# Minibinder design review: Fumarylacetoacetase-like C-terminal domain-containing protein

The target is the Fumarylacetoacetase-like C-terminal domain-containing protein from Ditrysia.

Target sequence: MKLLQFSYKNSDGIRAGFLDGDNVVDINKEDPKLPSTLIELLKTNSISKVKKISAKSPVPLSGITLKAPVHGNDKVLCVGLNYKDHCEEQKLTPPELPFIFNKFPSTVVGPNDTIKLKMDVSKAVVCEIELTVVIGKKASKVDSSHAFDYVLGYTIAQDIGATDWEKNKKISQLLLGKAMDTFCPIGPWIVTSDEIGNPQNLNVKCSINGVQKQKSNTNQFIHKIPDIIARLSNVMTLLPGDIILTGTPGGVGVYRNPPEFLQPGDVITSEIENIGTFETRVEEF

Starting binder sequence: GPYDDYLAEMKEEFGDEYEEIFDSGNADAFFDNAELQAEYTYKLYKLMKQFEDDPDSPEYKALKDQAFAELRAGIEAIRAQAAQ

The two are predicted to dock like this:
Amino acid sequence: MKLLQFSYKNSDGIRAGFLDGDNVVDINKEDPKLPSTLIELLKTNSISKVKKISAKSPVPLSGITLKAPVHGNDKVLCVGLNYKDHCEEQKLTPPELPFIFNKFPSTVVGPNDTIKLKMDVSKAVVCEIELTVVIGKKASKVDSSHAFDYVLGYTIAQDIGATDWEKNKKISQLLLGKAMDTFCPIGPWIVTSDEIGNPQNLNVKCSINGVQKQKSNTNQFIHKIPDIIARLSNVMTLLPGDIILTGTPGGVGVYRNPPEFLQPGDVITSEIENIGTFETRVEEF
Amino acid sequence: GPYDDYLAEMKEEFGDEYEEIFDSGNADAFFDNAELQAEYTYKLYKLMKQFEDDPDSPEYKALKDQAFAELRAGIEAIRAQAAQ
Repeated sequence: MKLLQFSYKNSDGIRAGFLDGDNVVDINKEDPKLPSTLIELLKTNSISKVKKISAKSPVPLSGITLKAPVHGNDKVLCVGLNYKDHCEEQKLTPPELPFIFNKFPSTVVGPNDTIKLKMDVSKAVVCEIELTVVIGKKASKVDSSHAFDYVLGYTIAQDIGATDWEKNKKISQLLLGKAMDTFCPIGPWIVTSDEIGNPQNLNVKCSINGVQKQKSNTNQFIHKIPDIIARLSNVMTLLPGDIILTGTPGGVGVYRNPPEFLQPGDVITSEIENIGTFETRVEEF
Repeated sequence: GPYDDYLAEMKEEFGDEYEEIFDSGNADAFFDNAELQAEYTYKLYKLMKQFEDDPDSPEYKALKDQAFAELRAGIEAIRAQAAQ
């Protein structure tokens, strides 16, 4: 199942649905007893009921605007240095333990939203395509052998970052570099665990203005998804709708030769096998 | 695109030294160069917008050449600092 959030054209209301061919099934419209947002469907343990919906009034995908597939989540967690090829481009030995950082949920935007660059704040912003785990149920002190039981599914995120803040010579500001408004585009939808296939063997591709910048496969993961979930859930409670950005492959702009940074007017294309594709425009704010 | 042209110009200007300039083994020099490149590419974007209706302007070409000369001077300054 491809779970999504959307608005009808000319409406700002966000509604949960799922993809059915070229149509979208509006979950709350088909069963008014079910919540109208993904976060509430998860909190009420209603996903099994969604799978039983026999759609009476599906709407064309062309009649809706896709929104971020998750809103109102508690956490955006990120794993750094988790691809072998990304470590190689930095001339780093793969880390023995996963490097964890975060973004605030306020950074999350959808597949039709723009990245807004404050060019007076940073001119050294890069994009980073990442397979993103969506937590389906509360996870605390989870054993790695059961970690996949807590996963709703997978989406695509862009881990946007201002490298001059992250790597500042005077003082590193990882949080400020990663947590600027709009710096976490996600989409186009969530592919559920039963449909994704092997999330640790998916082709990953990012292009800017039609030119390929990142191309790799999640088989490059240094730390595997079950181990990441086990480690994170030992430290904190993972809540329904929390997302984990699992790392980015090589080809990150600052490490290219010469270095490359996002400019106003750029179009980023993010693609992961068995999930889909979305484009993100970059604007000057 | 713009980065391909830039890469060709850098290799023509610096030759075999080009990859040494961007070697991450000296983190300070590497990130100083990255910030210099970020300033240069934004300046090129602004020039492109300023001259979007007259892209063959001799003034546009002259301002692009000046921006590259400033970049070259900045790279040489970073190299000189790293050699100390």

All structures and binding effects here are computed predictions, not measurements.

## The middle of binder helix 2

The first mutant changes Asp4 to Gln and Glu35 to Phe, and the modelled interface improves. Position 4 makes no steady contact either way. Glu35 lay against the target's Asp164, whereas Phe35 also reaches its Ala124, Thr163, Lys167 and Phe261. Removing an acid from beside another acid may help, though neither substitution is tested alone. Both carry forward in the incumbent, the best design so far.

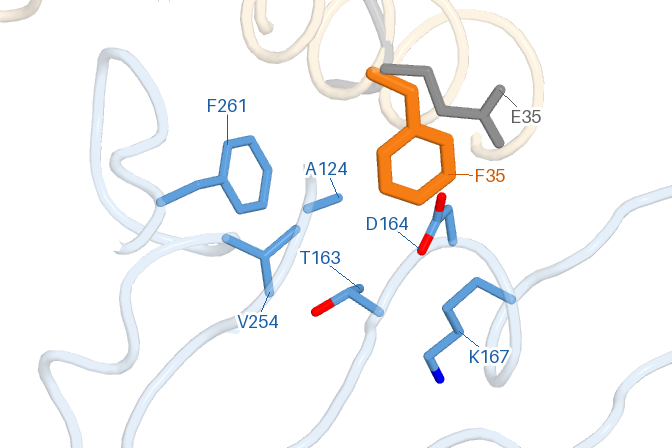
Glu35 to Phe, with the old side chain gray, the new one orange, and target residues including Ala124, Asp164 and Phe261 blue. The close-ups each come from a single predicted structure, whose polar contacts are dashed; the text counts only contacts that most of the models share.

With Ala34 to Ile and Gln37 to Phe, the modelled interface deteriorates. Ile34 adds target Val254 and Phe261 to alanine's contact with Pro259, but Phe37 only grazes that proline and cannot keep glutamine's hydrogen bond to its backbone. Binder Phe31 also loses target Val254, suggesting that the added bulk disturbs neighbouring contacts.

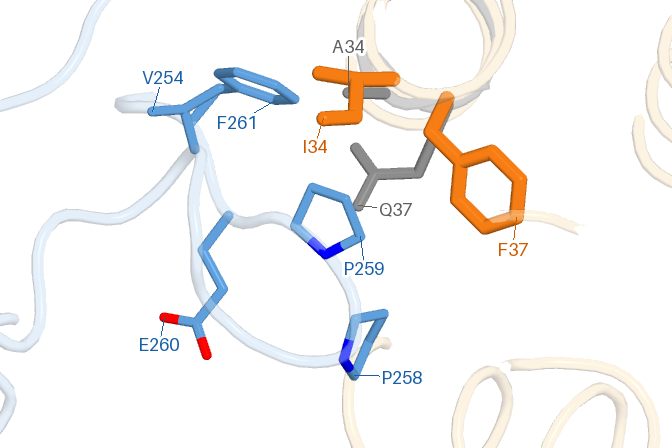
Ala34 to Ile and Gln37 to Phe, near target Val254, Pro259 and Phe261.

Changing Phe35 to Pro makes the modelled interface deteriorate sharply. No reliable bound arrangement emerges to compare with phenylalanine's contacts around target Asp164. Proline lacks a backbone amide hydrogen and probably disrupts the helix.

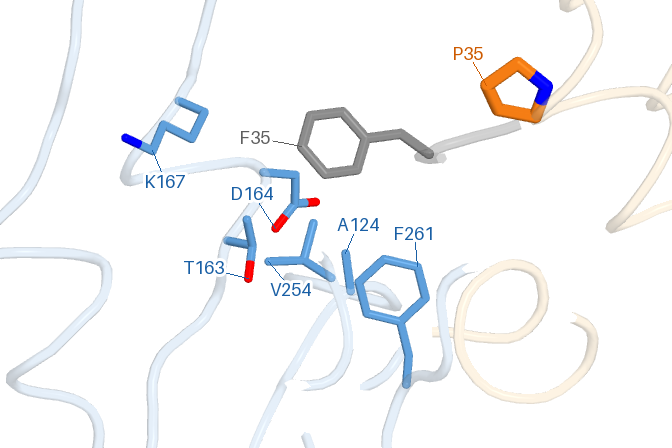
Phe35 to Pro, overlaid on the incumbent's pose near target Ala124, Thr163 and Asp164.

The next mutant pairs Phe30 to Met with Phe35 to Leu, and the modelled interface deteriorates severely. The rings that met target Tyr255 and the Asp164 patch give way to aliphatic chains, and the binder cannot be placed with confidence. Either substitution could be responsible.

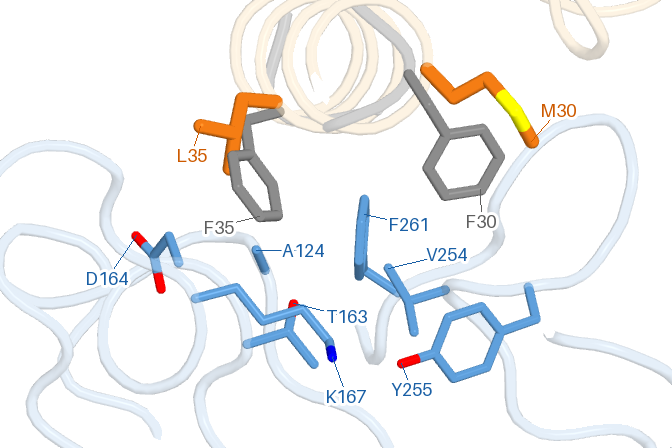
Phe30 to Met and Phe35 to Leu, with target residues including Asp164, Val254 and Tyr255.

When Phe31 to Val is tried alone, the modelled interface deteriorates. The ring rested against target Lys167, Val254 and Tyr255, while valine meets only Lys169. It seems too short to span that surface, and Phe31 stays.

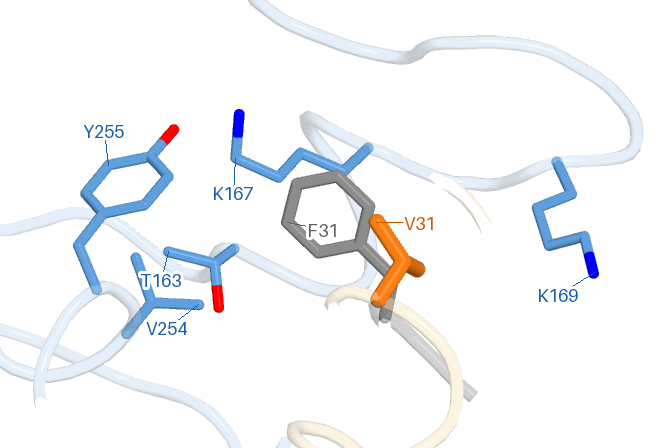
Phe31 to Val, among target Lys167, Lys169, Val254 and Tyr255.

## The target loops around Pro259 and Lys123

Tyr3 to Phe comes with Phe22 to Lys, and the modelled interface deteriorates greatly. Tyr3 had touched target Glu260, and Phe22 had covered target Pro258 and Pro259. A charged lysine may suit those nonpolar rings poorly, but the mutant's placement is uncertain and the missing tyrosine hydroxyl could also matter.

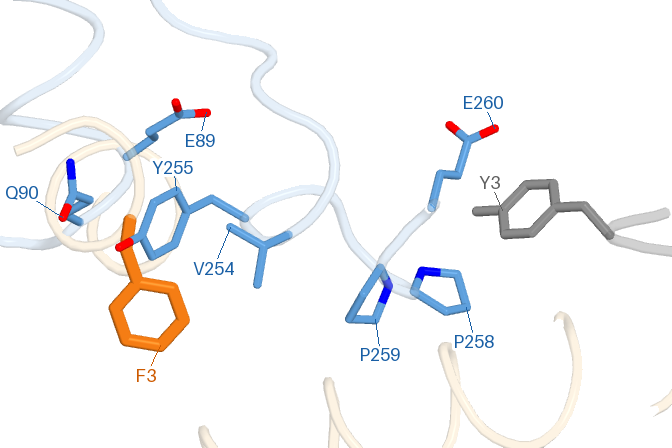
Tyr3 to Phe, overlaid on the incumbent's pose with target residues including Pro258, Pro259 and Glu260.

After Glu39 to Asn and Tyr45 to Leu, the modelled interface deteriorates markedly. The substitutions remove the acid that paired with target Lys123 and the ring that lay on target Pro264. No dependable complex is predicted, and the two losses cannot be separated.

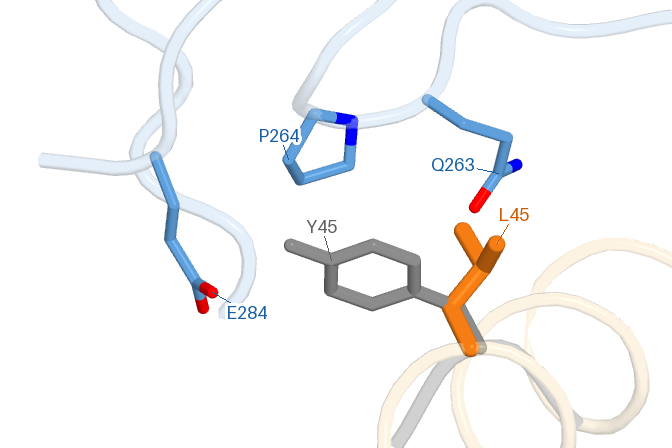
Tyr45 to Leu, overlaid on the incumbent's pose beside target Gln263, Pro264 and Glu284.

Glu39 to Trp, on its own, makes the modelled interface deteriorate steeply. A bulky, neutral indole cannot replace the salt bridge to target Lys123, and the binder again finds no convincing position. Lost charge, added bulk or both may be the cause.

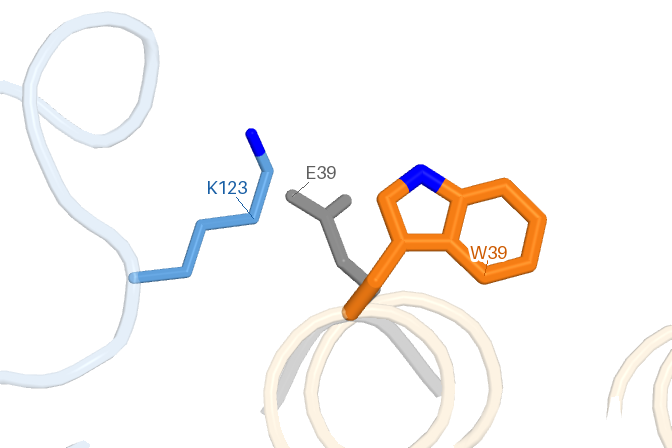
Glu39 to Trp, overlaid on the incumbent's pose beside target Lys123.

## The target surface from Val254 to Pro258 and its flanking lysines

With Phe31 to Trp, the modelled interface improves. Tryptophan keeps the same target partners, Lys167, Val254 and Tyr255, and its broader ring probably covers them more fully, consistent with the valine result. Elsewhere, binder Leu7 gains target Glu260 and binder Ala34 loses target Pro259. Trp31 joins the incumbent.

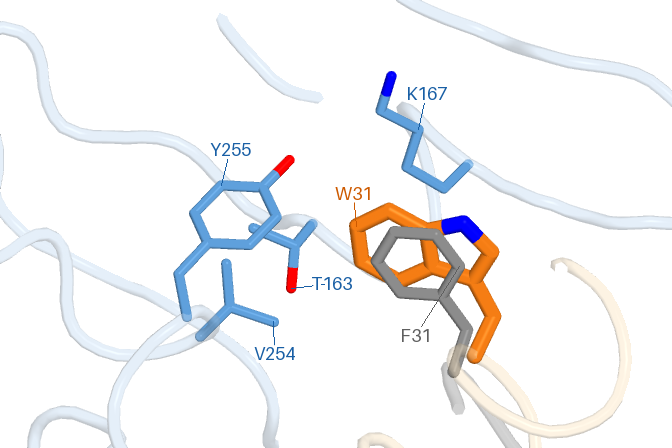
Phe31 to Trp, among target Thr163, Lys167, Val254 and Tyr255.

The next mutant carries Lys11 to Phe and Thr41 to Ser, and the modelled interface improves. Phe11 extends lysine's contact with target Pro258 to Asn257, while Ser41 largely gives up threonine's contact with target Gln263. Aromatic rings often sit well on proline, which makes Phe11 a plausible but unproven contributor. Both substitutions are kept.

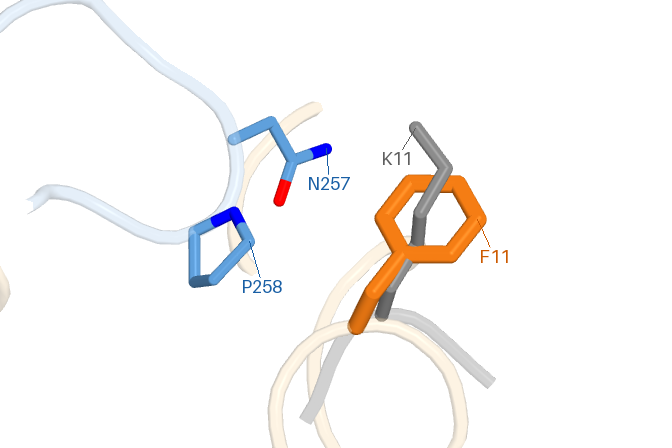
Lys11 to Phe, beside target Asn257 and Pro258.

Glu19 to Asp and Asp23 to Trp leave the modelled interface essentially unchanged. The shorter Asp19 still hydrogen-bonds to target Asn257. Trp23 lies against target Lys91 where aspartate formed a salt bridge, and the backbone of binder Phe22 gains a hydrogen bond to that lysine. The exchanges may cancel out, and the incumbent stands.

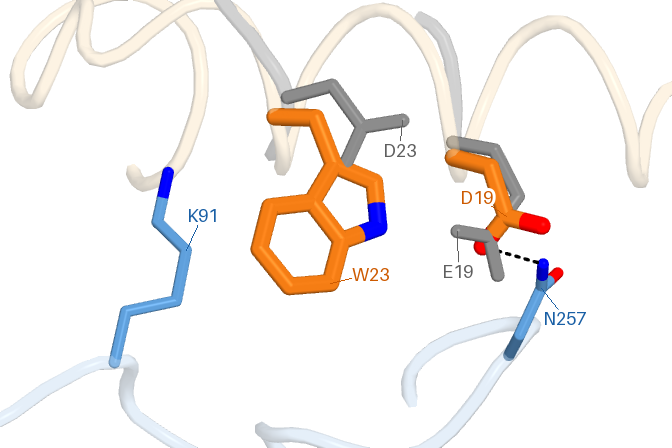
Glu19 to Asp and Asp23 to Trp, with target Lys91 and Asn257.

Under Asp28 to Ile and Phe30 to Ala, the modelled interface deteriorates sharply. Ile28 only brushes target Lys169, where aspartate offered contact and an opposite charge. Ala30 loses the ring's contact with target Tyr255, and binder Trp31 slips from target Thr163. Both charge pairing and nonpolar coverage probably suffer.

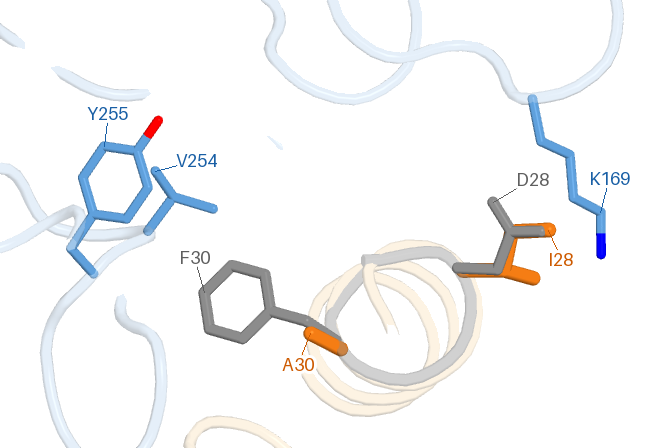
Asp28 to Ile and Phe30 to Ala, near target Lys169, Val254 and Tyr255.

Combining Asp23 to Gly with Glu39 to Gln makes the modelled interface deteriorate severely. The salt bridges from these positions to target Lys91 and Lys123 disappear, and a new one from binder Glu19 to Lys91 evidently does not compensate. Glutamine matches glutamate in size yet scarcely meets Lys123, suggesting that charge matters, although glycine may also loosen helix 1.

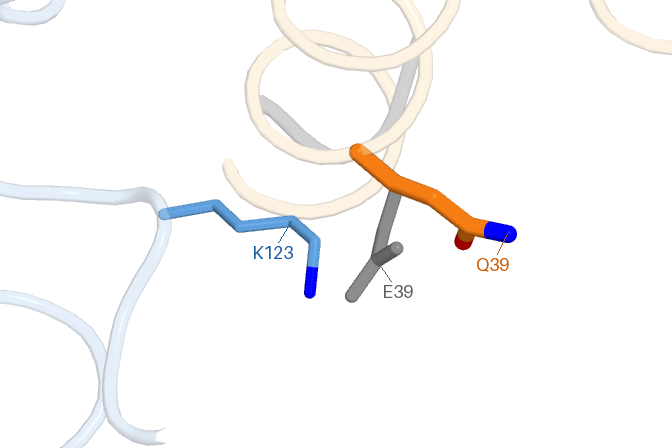
Glu39 to Gln, beside target Lys123.

## The target edge from Glu260 to Asp266

With Tyr3 to Arg and Gln37 to Asn, the modelled interface improves. Arg3 keeps tyrosine's hydrogen bond to the target's Phe261 backbone, trades contact with Gln263 for Ile208, and forms salt bridges with Glu260 and Asp266. These acids plausibly outweigh the like charge of nearby target Lys213. Asn37 stays against target Pro259, as glutamine did. Both substitutions enter the incumbent.

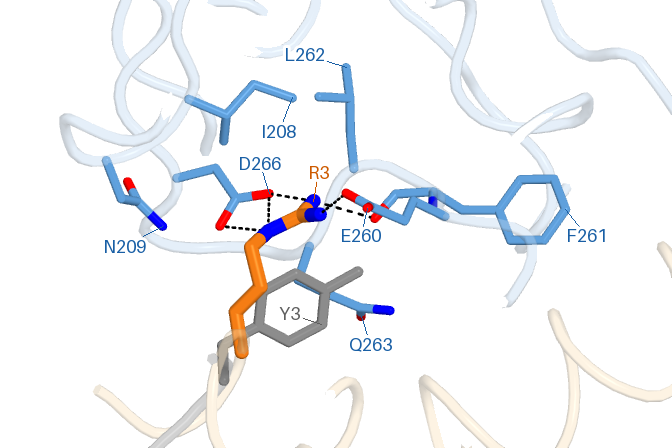
Tyr3 to Arg, among target Ile208, Glu260, Phe261 and Asp266.

Phe22 to Lys and Tyr45 to Leu are next tried together, and the modelled interface deteriorates greatly. In the incumbent, Phe22 lies against target Gln90 and Lys91, while Tyr45 covers target Gln263 and Pro264. The mutant has no trustworthy placement, so repulsion from Lys91 and poorer coverage of Pro264 are only possible explanations.

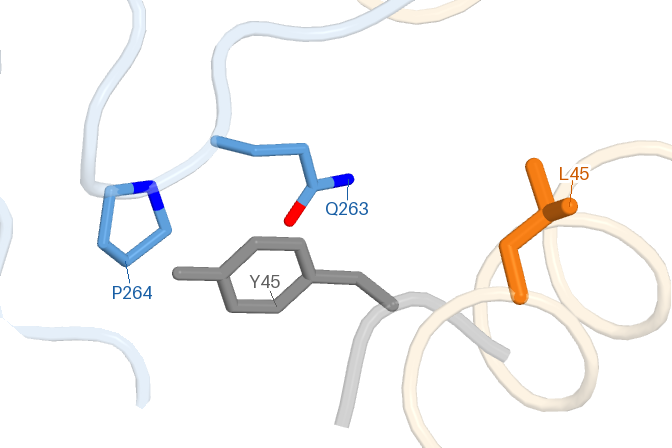
Tyr45 to Leu, overlaid on the incumbent's pose beside target Gln263 and Pro264.

In the mutant with Phe11 to Ile and Glu39 to Asp, the modelled interface deteriorates. Ile11 still meets target Asn257 and Pro258, but Asp39 loses the salt bridge to target Lys123, suggesting that reach matters as well as charge. Binder Arg3 also loses target Ile208 and Glu260.

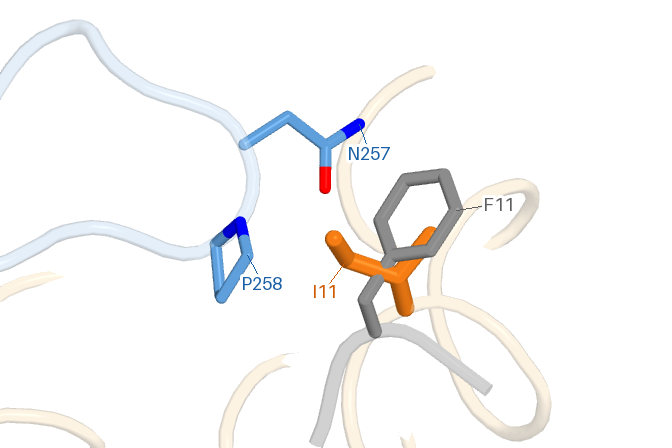
Phe11 to Ile, beside target Asn257 and Pro258.

Phe35 to Val and Tyr45 to Phe leave the modelled interface about the same. Phe45 still covers target Gln263 and Pro264, without tyrosine's hydrogen bond to the proline backbone. Val35 gives up target Ala124 and Thr163 and only skims Asp164. The contacts do not explain why these losses cost so little. Neither substitution is kept.

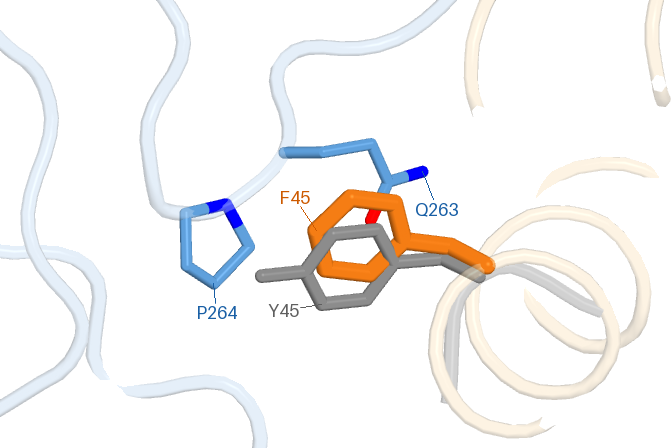
Tyr45 to Phe, beside target Gln263 and Pro264.

## The whole interface

Best design overall: GPRQDYLAEMFEEFGDEYEEIFDSGNADAFWDNAFLNAEYSYKLYKLMKQFEDDPDSPEYKALKDQAFAELRAGIEAIRAQAAQ

It carries Tyr3 to Arg, Asp4 to Gln, Lys11 to Phe, Phe31 to Trp, Glu35 to Phe, Gln37 to Asn and Thr41 to Ser. Its modelled interface improves greatly on the start and is predicted with confidence.

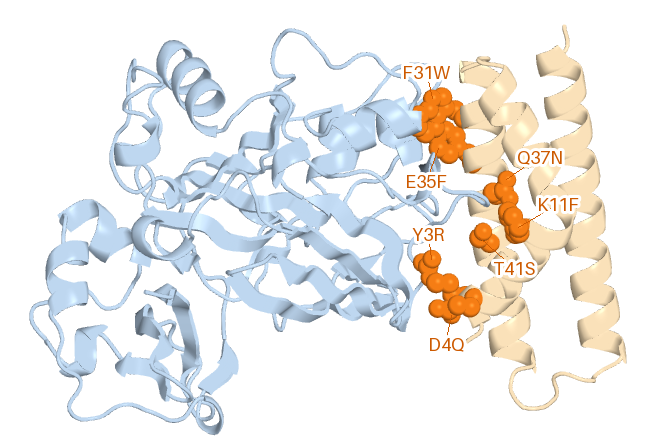
The final complex, with the target pale blue, the binder pale orange and side chains that differ from the start as orange spheres.

The predictions favor a large aromatic at binder position 31, against target Lys167, Val254 and Tyr255, a preference supported by single substitutions. They also favor glutamate at binder position 39, facing target Lys123: every mutant that replaces it fares worse, though only tryptophan is tested alone.

Paired substitutions give less certain support to binder Arg3 near target Glu260 and Asp266, and to rings at binder positions 11, 22, 30 and 45, beside target Pro258, Lys91, Tyr255 and Pro264 respectively. The Tyr45 hydroxyl appears dispensable. Binder position 35 seems to suit a nonpolar residue beside target Asp164, but may not need a ring.

The predictions argue against proline in the middle of helix 2, smaller side chains at binder positions 30 and 31, and removing the acids that face the target's lysines without supplying another contact.